# Designing a nanobody against a helix-turn-helix regulator

The target, a helix-turn-helix transcriptional regulator from Bacteroidota (possibly one domain of it): MNDKAYTKWEEMSDKSLLDTIGDFIQSHRLTQNKTQNQVAKDAGISRSTLSLLERGEKVRIDSLIQVLRVLHLLYIMDVFKIQQEISPIEYAKIKKKQRKQASHPKSKNNKKTDVEW

The starting nanobody: QVQLQESGGGLVQPGGSLRLSCAASGSVSSISWVGWYRQPPGKQREWVATINRNGTTKYADSVKGRFAISRDNAKNTVYLQMNDLKPEDTAVYYCNAEGDTGESWGQGTQVTVSS

The two are predicted to dock like this:
Amino acid sequence: MNDKAYTKWEEMSDKSLLDTIGDFIQSHRLTQNKTQNQVAKDAGISRSTLSLLERGEKVRIDSLIQVLRVLHLLYIMDVFKIQQEISPIEYAKIKKKQRKQASHPKSKNNKKTDVEW
Amino acid sequence: QVQLQESGGGLVQPGGSLRLSCAASGSVSSISWVGWYRQPPGKQREWVATINRNGTTKYADSVKGRFAISRDNAKNTVYLQMNDLKPEDTAVYYCNAEGDTGESWGQGTQVTVSS
């Protein structure tokens, strides 16, 4: 049992999790002052697909990704990165290569302790 | 398609109240949500409140606790109760319906909050 403002995702039904995603999308769209037509057009999906997504109904995952892109929410992809242990020698080689291609740190992998949306 | 007609705007003193109405006609069964937007003088249109088909309501931070959106399905009408009005609430208020048949907008109703 969590004694802080944590959400226990494992206790939620699949529909409740879908509703959570849909509410997240709708809230961000609304606060950006965008209509469903605007977002759907920019995302390359039908407006009815966006409507299903916002209601927590089934949609293709690539449709979700396109909507996240239009709403500037792709930073959540950081939680999907697989971290690997590397040797110091391999690390030095990677650092040399990365000096030309600045990559953003993945430091946003906090536990979502700020869970309000 | 859906047609929307706003009413209830007017001039009110700070601290006062108004109730806006948005009457929908046409393909109303296709509506997934109805929302209110406002356009203050010289500014971009901004979202105010939304009521989804399942009755869930959402509000912009600037109006939470002061505005309440509700629906009367028998009259196909959505209301925006605006309490504790402030001068910054002065705007043209538009209702908007989004659904399976597309997006519809009303023509707007003026709300002016001034002493």

Both chains are numbered sequentially, without an antibody numbering scheme. All structures and outcomes here come from computation, so every statement about binding is a prediction and not a measurement.

The site on the target includes a helical stretch from Asp23 to Thr31, a loop from Asn33 to Thr35, and further helical residues, among them Gln36, Asn37, Arg47, Ser51, Glu54 and Arg55. It is largely polar, with Leu30 offering a hydrophobic patch. The nanobody meets it with all three complementarity-determining regions (CDRs) and some framework. Each variant is made from, and compared with, the working design, meaning the best one so far.

## 1. Asn52Gln + Lys58Asn + Glu98Gln

Asn52Gln + Lys58Asn + Glu98Gln is a far poorer predicted binder than the start, which remains the working design. In CDR2, Asn52 hydrogen bonds to target Gln26, while Lys58 forms a salt bridge with target Asp23. In CDR3, Glu98 pairs with target Arg29. The variant cannot be placed reliably on the target. Neutral amides cannot replace salt bridges, which is a plausible cause, although the three changes cannot be separated.

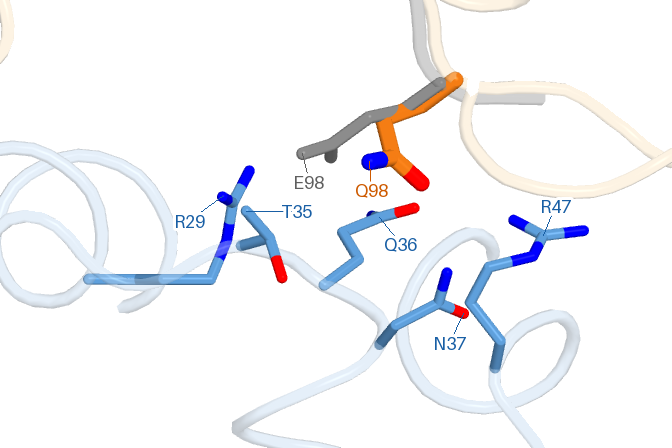
Glu98Gln is overlaid on the earlier pose near target Arg29, Gln36 and Arg47, with the old side chain gray, the new one orange and target residues blue. Throughout, dashed lines are the polar contacts of just the one model drawn; a bond that most other predictions lack is treated as absent in the text.

## 2. Asn52Ile + Glu98Gln + Thr101Ile

With Asn52Ile + Glu98Gln + Thr101Ile, predicted affinity falls sharply, and the changes are dropped. Isoleucine at 52 cannot hydrogen bond to target Gln26, and Thr101 in CDR3 only grazes target Arg47 to begin with. Again no dependable pose emerges. Both variants so far neutralize Glu98, but both also alter Asn52, so neither position can be singled out.

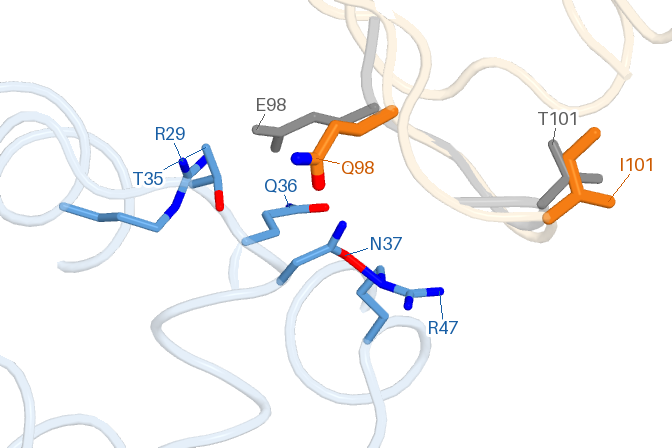
Glu98Gln and Thr101Ile are shown with target Arg29, Gln36 and Arg47.

## 3. Gly99Ser + Thr101Asp

Gly99Ser + Thr101Asp is predicted to boost binding and becomes the working design. Neither new CDR3 residue holds a lasting contact, and position 99 loses its backbone hydrogen bond to target Arg47. Meanwhile, the binder's Glu98 switches its salt bridge from target Arg29 to Arg47. The pair may reshape the loop, or the extra negative charge may suit the nearby arginines.

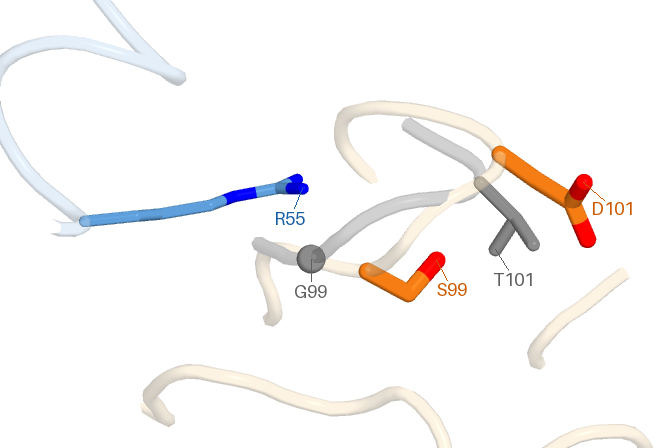
Gly99Ser and Thr101Asp appear near target Arg55, with the old binder overlaid on the new pose.

## 4. Glu103Asp

Glu103Asp yields a poorer predicted binder and is set aside. In the working design this CDR3 glutamate only brushes target Asn37 and Arg47, and aspartate likewise brushes Thr35 and Asn37. Elsewhere, the binder's Trp33 loses its packing against target Glu54 and Arg55. The charge is unchanged, so the shorter side chain may matter through how the binder settles on the site.

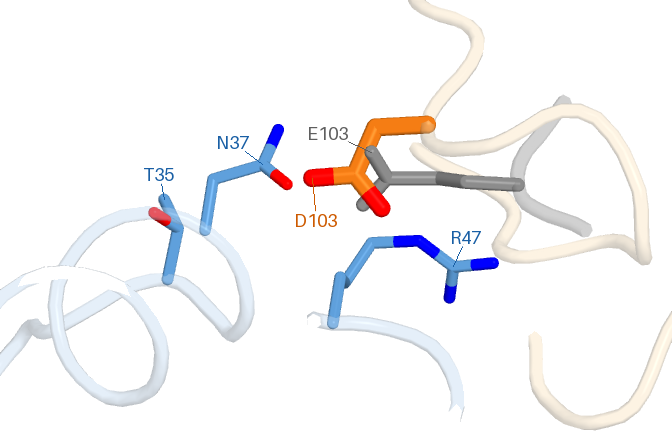
Glu103Asp is shown beside target Thr35, Asn37 and Arg47.

## 5. Lys58His

Lys58His is predicted to diminish binding, so lysine stays. Besides its salt bridge with target Asp23, Lys58 hydrogen bonds to that residue's backbone and to Gln26 and Ser27. Histidine is shorter and mostly uncharged at neutral pH, so it probably cannot serve all these partners. The model finds no convincing placement for the variant.

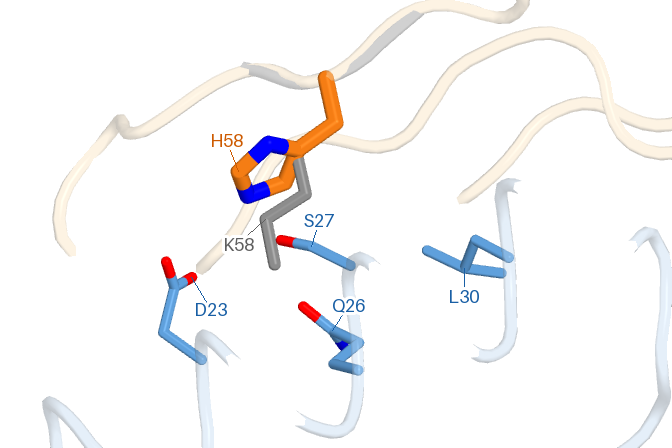
Lys58His is overlaid on the earlier pose beside target Asp23, Gln26 and Ser27.

## 6. Ser32Asp

Ser32Asp lowers predicted affinity and is not kept. In CDR1, Ser32 rests against target Arg55. Aspartate adds a salt bridge to that arginine and a hydrogen bond to target Ser51, which looks attractive. However, the binder's Arg53 now lies close to target Arg55. Repulsion between them, or the cost of stripping water from a carboxylate, may outweigh the new bonds.

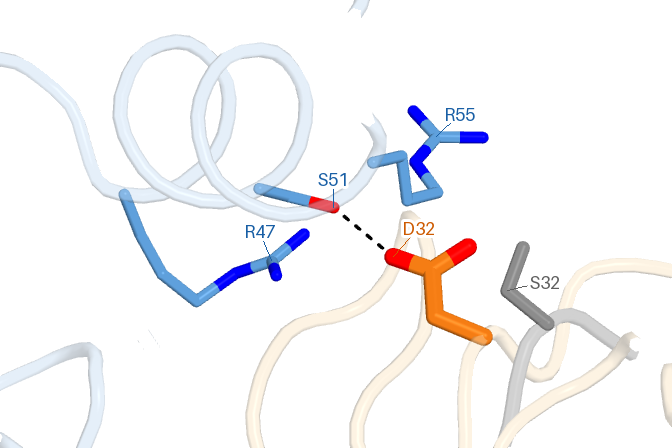
Ser32Asp is shown with target Arg47, Ser51 and Arg55.

## 7. Asn54Gly

Asn54Gly makes a poorer predicted binder, and the working design stands. Neither residue at this CDR2 position keeps in touch with the target, yet the binder's Trp33 loses its packing on target Glu54 and Arg55. Any effect is presumably indirect, and the contacts do not settle how it arises.

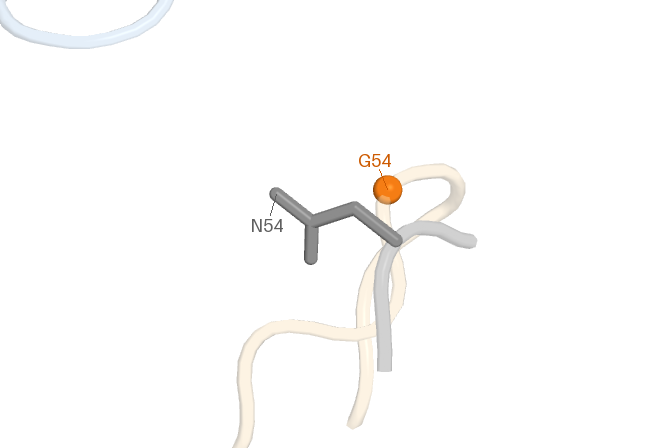
Asn54Gly is shown with no target residue near enough to draw.

## 8. Trp33Arg

Trp33Arg leaves predicted affinity essentially level and is not adopted. The CDR1 tryptophan lies against target Gln36, Glu54 and Arg55. Arginine instead packs on target Gln26 and forms a salt bridge with Glu54, but approaches the positive Arg29. The binder's Glu98 also returns from target Arg47 to Arg29, near the negative Glu54. Attractions and repulsions may cancel, and the aromatic ring appears dispensable.

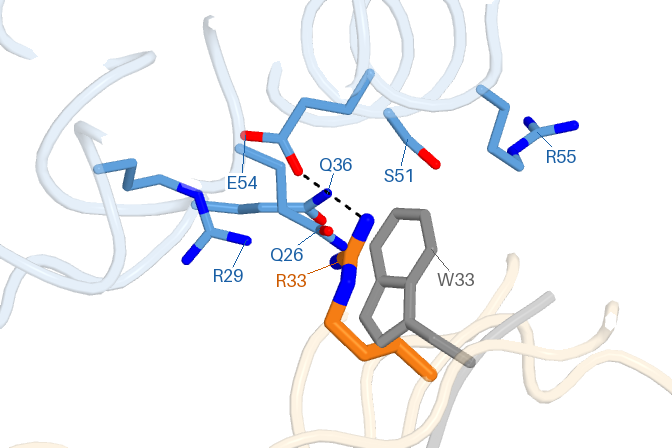
Trp33Arg is shown among target Gln26, Arg29, Gln36, Glu54 and Arg55.

## 9. Ser32His

Ser32His raises predicted affinity and joins the working design. Histidine keeps the packing that serine makes against target Arg55 and adds a hydrogen bond. Since aspartate fares worse here, a largely neutral polar ring seems to suit this arginine better than an opposite charge does.

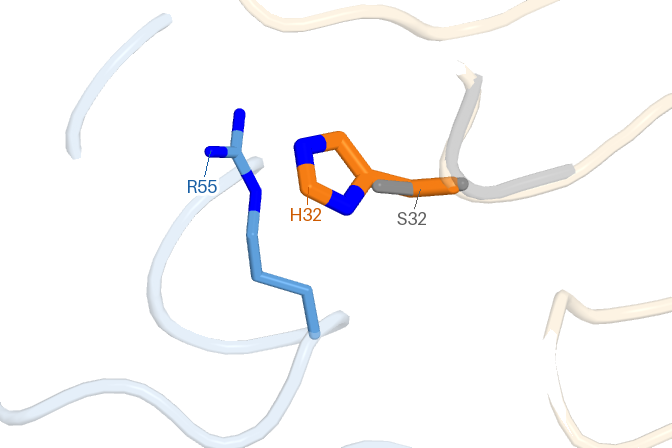
Ser32His is shown next to target Arg55.

## 10. Lys58Pro

For Lys58Pro, predicted affinity falls, and the change is discarded. Proline hardly reaches target Gln26 and Ser27, and lysine's salt bridge to target Asp23 and its hydrogen bonds all disappear. As with histidine, the likely problem is the loss of a long, positively charged hydrogen bond donor.

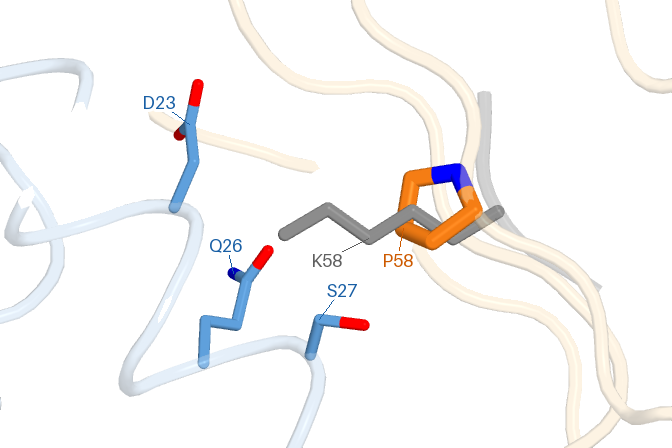
Lys58Pro is shown with target Asp23, Gln26 and Ser27.

## 11. Lys58Ile + Asp100Thr + Gly102Arg

Lys58Ile + Asp100Thr + Gly102Arg is predicted to diminish binding greatly, so none of it carries forward. Ile58 makes only glancing contact with target Gln26, Ser27 and Leu30. In CDR3, Thr100 trades a salt bridge with target Arg55 for hydrogen bonds to Arg55 and Arg47, while Arg102, like glycine, just skims Arg47. The pose shifts, and the binder's His32 loses its hydrogen bond. Earlier variants make the loss of Lys58 a likely contributor, though its share is unknown.

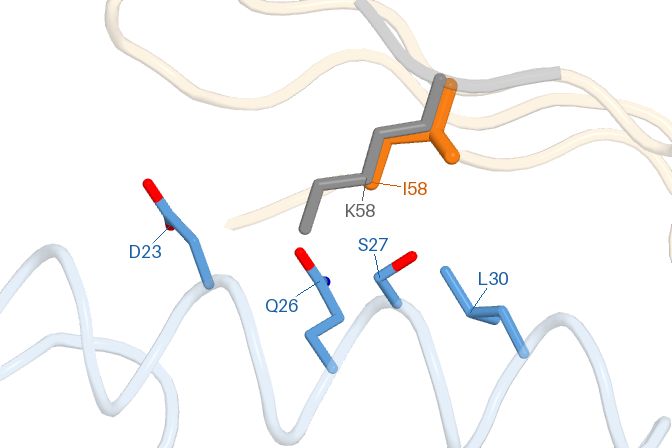
Lys58Ile is shown with target Asp23, Gln26, Ser27 and Leu30.

## 12. His32Ile + Glu98Asp + Ser99Lys

His32Ile + Glu98Asp + Ser99Lys gives a much poorer predicted binder and is abandoned. No trustworthy pose is available, so the reasoning rests on the old contacts. Isoleucine cannot hydrogen bond to target Arg55, aspartate shortens the side chain that reaches target Arg47 and Ser51, and lysine brings positive charge to a position near target Arg55. Any of these could contribute.

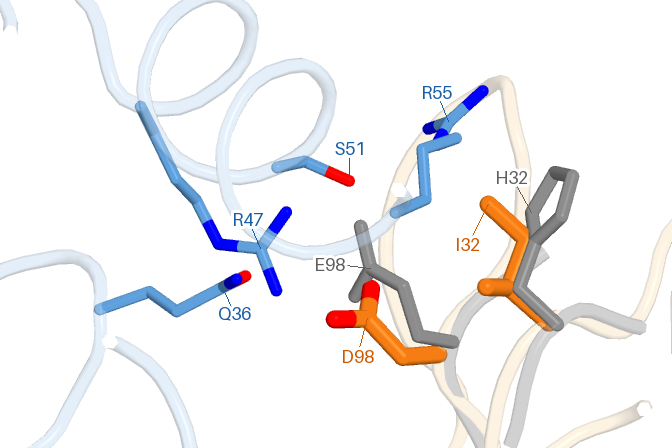
His32Ile and Glu98Asp are overlaid on the earlier pose near target Arg47, Ser51 and Arg55.

## 13. Glu98Lys

Glu98Lys causes a steep fall in predicted affinity, and glutamate is retained. Glu98 holds a salt bridge with target Arg47 and a hydrogen bond with Ser51, whereas the lysine variant has no well-defined pose. Reversing the charge probably turns attraction into repulsion. This single change shows that position 98 matters in its own right.

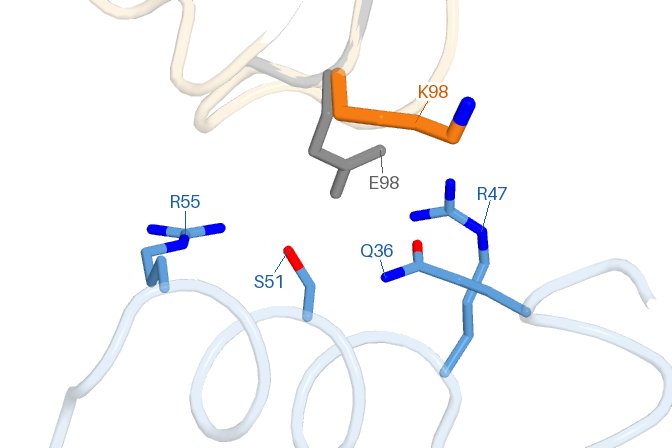
Glu98Lys is overlaid on the earlier pose near target Gln36, Arg47, Ser51 and Arg55.

## 14. Gly102Arg

Gly102Arg alone is a better predicted binder and becomes the working design. Arginine, like glycine, scarcely meets target Arg47, but its neighbors gain contacts. Asp100 makes a backbone hydrogen bond to target Arg47, and Glu103 packs on target Gln36 and bonds to its backbone. Some contacts go, including the hydrogen bond from His32 to target Arg55. Replacing a flexible glycine may favor a useful CDR3 shape, a benefit that variant 11 gives no sign of.

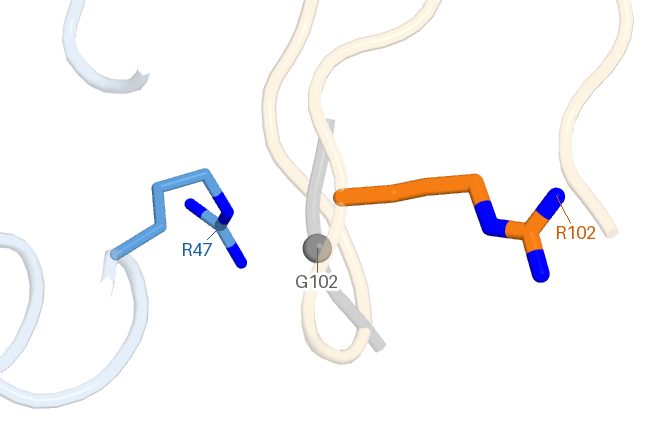
Gly102Arg is shown near target Arg47.

## 15. Glu103Tyr

Glu103Tyr is predicted to diminish binding severely and is rejected. Glu103 now hydrogen bonds to the backbone of target Gln36 and Asn37, and to the Asn37 side chain. Tyrosine bonds to Gln36 and packs on Gln36 and Arg47, but gives up that network, and the binder's Asp100 loses its backbone bond to target Arg47. A ring seems a poor substitute for a carboxylate facing backbone amides.

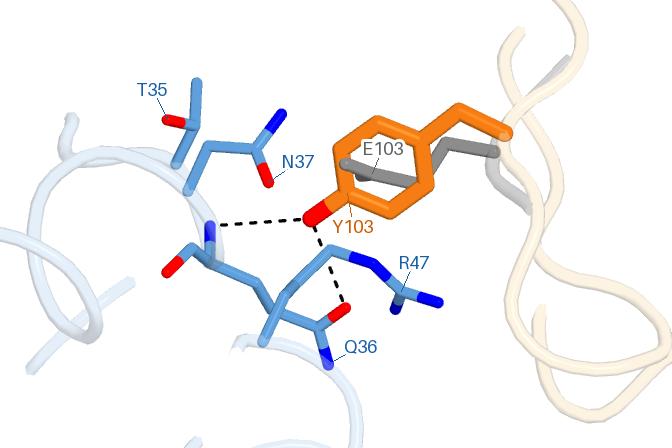
Glu103Tyr appears with target Thr35, Gln36, Asn37 and Arg47, with the old binder overlaid on the new pose.

## 16. Trp33Asn

With Trp33Asn, predicted affinity rises, and the change is carried forward. By this stage the tryptophan packs only on target Gln36, and asparagine merely grazes target Gln26. The binder's Glu98 moves from target Arg47 and Ser51 to Arg29, despite the nearby Glu54, and Glu103 adds packing on target Asn37. Removing the ring may let CDR3 settle. Arginine allows a similar move without a gain, perhaps because it brings its own bulk and repulsion.

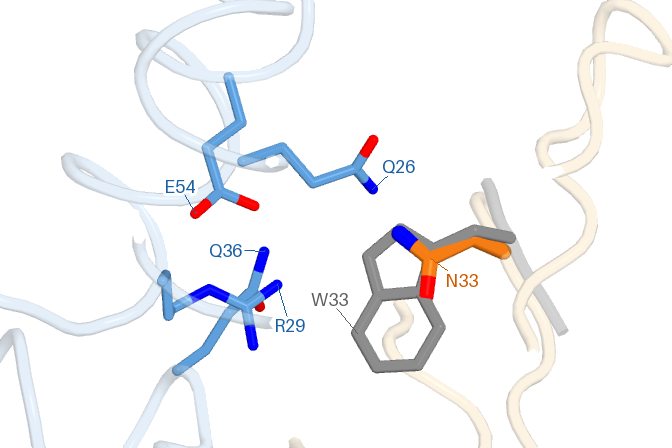
Trp33Asn is shown among target Gln26, Arg29, Gln36 and Glu54.

## 17. Val28Thr + Thr50Val + Asn54Gly

Val28Thr + Thr50Val + Asn54Gly is predicted to boost binding and becomes the working design. Positions 28 in CDR1 and 54 in CDR2 stay clear of the target. In CDR2, Val50 packs on target Leu30 as threonine does, with a methyl replacing the hydroxyl, which should suit a leucine. Framework Tyr37 gains packing on target Thr35, while the binder's Asn52 loses its bond to target Gln26. No single change can take the credit, and Asn54Gly is unfavorable alone in an earlier background.

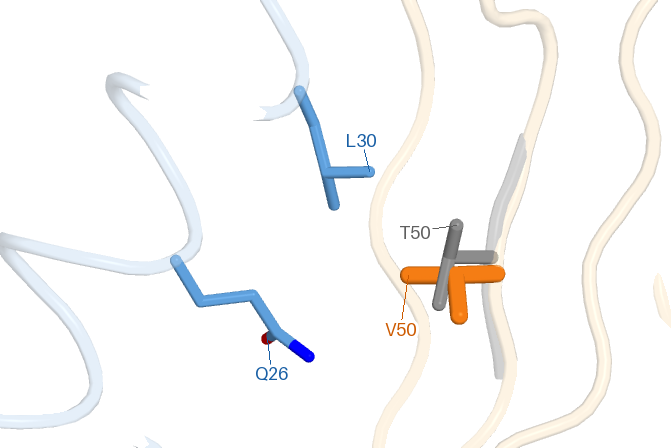
Thr50Val is shown with target Gln26 and Leu30.

## 18. Glu103Asn

Glu103Asn produces a poorer predicted binder, so glutamate stays. Asparagine hydrogen bonds to target Gln36 and Arg47 but loses the bonds to the Gln36 and Asn37 backbone, and the binder's Tyr37 leaves target Thr35. Together with the aspartate and tyrosine variants, this suggests that both the reach and the charge of glutamate count.

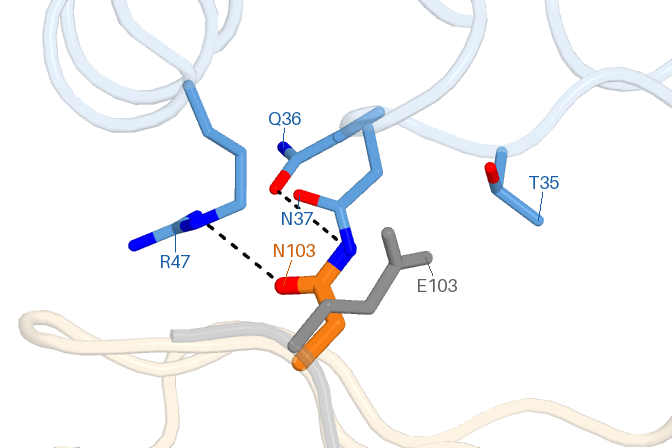
Glu103Asn is shown with target Thr35, Gln36, Asn37 and Arg47.

## The final design

The best design overall is variant 17, a far better predicted binder than the start, with a confidently modelled interface. It carries Val28Thr + Ser32His + Trp33Asn + Thr50Val + Asn54Gly + Gly99Ser + Thr101Asp + Gly102Arg.

Its sequence is: QVQLQESGGGLVQPGGSLRLSCAASGSTSSIHNVGWYRQPPGKQREWVAVINRGGTTKYADSVKGRFAISRDNAKNTVYLQMNDLKPEDTAVYYCNAESDDRESWGQGTQVTVSS

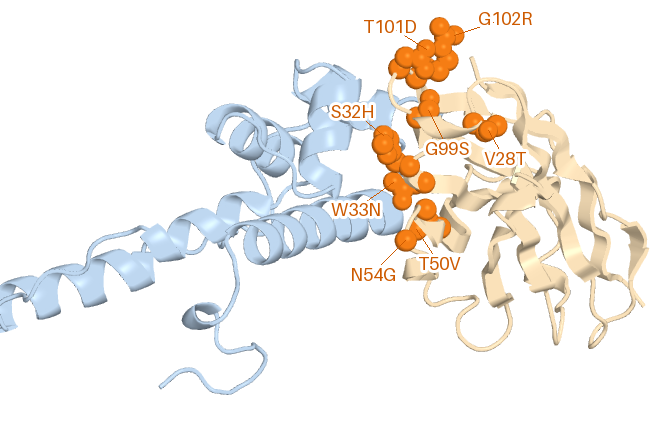
The final complex shows the target in pale blue, the binder in pale orange and the side chains that differ from the start as orange spheres.

## What this target wants from a binder

The predictions favor three long, charged side chains on the binder. Lys58 engages target Asp23, Gln26 and Ser27. Glu98 pairs with a target arginine, Arg29 in the final design. Glu103 caps the target backbone at Gln36 and Asn37.

Around these, the binder's Trp47 and Val50 cover target Leu30, with the Trp47 backbone bonding to target Asn33. Framework Tyr37 and Trp105 pack on target Thr35, and the backbone of Ser99 and Asp100 holds target Arg47. The predictions also prefer histidine at binder position 32 against target Arg55, a small neutral residue at 33, and arginine over glycine at 102.

They argue against replacing Lys58, reversing the charge at 98, shortening or neutralizing Glu103, and placing aspartate at 32. A new salt bridge is no guarantee of higher predicted affinity here, and changes that hardly touch the target can raise or lower it, apparently by repositioning their neighbors.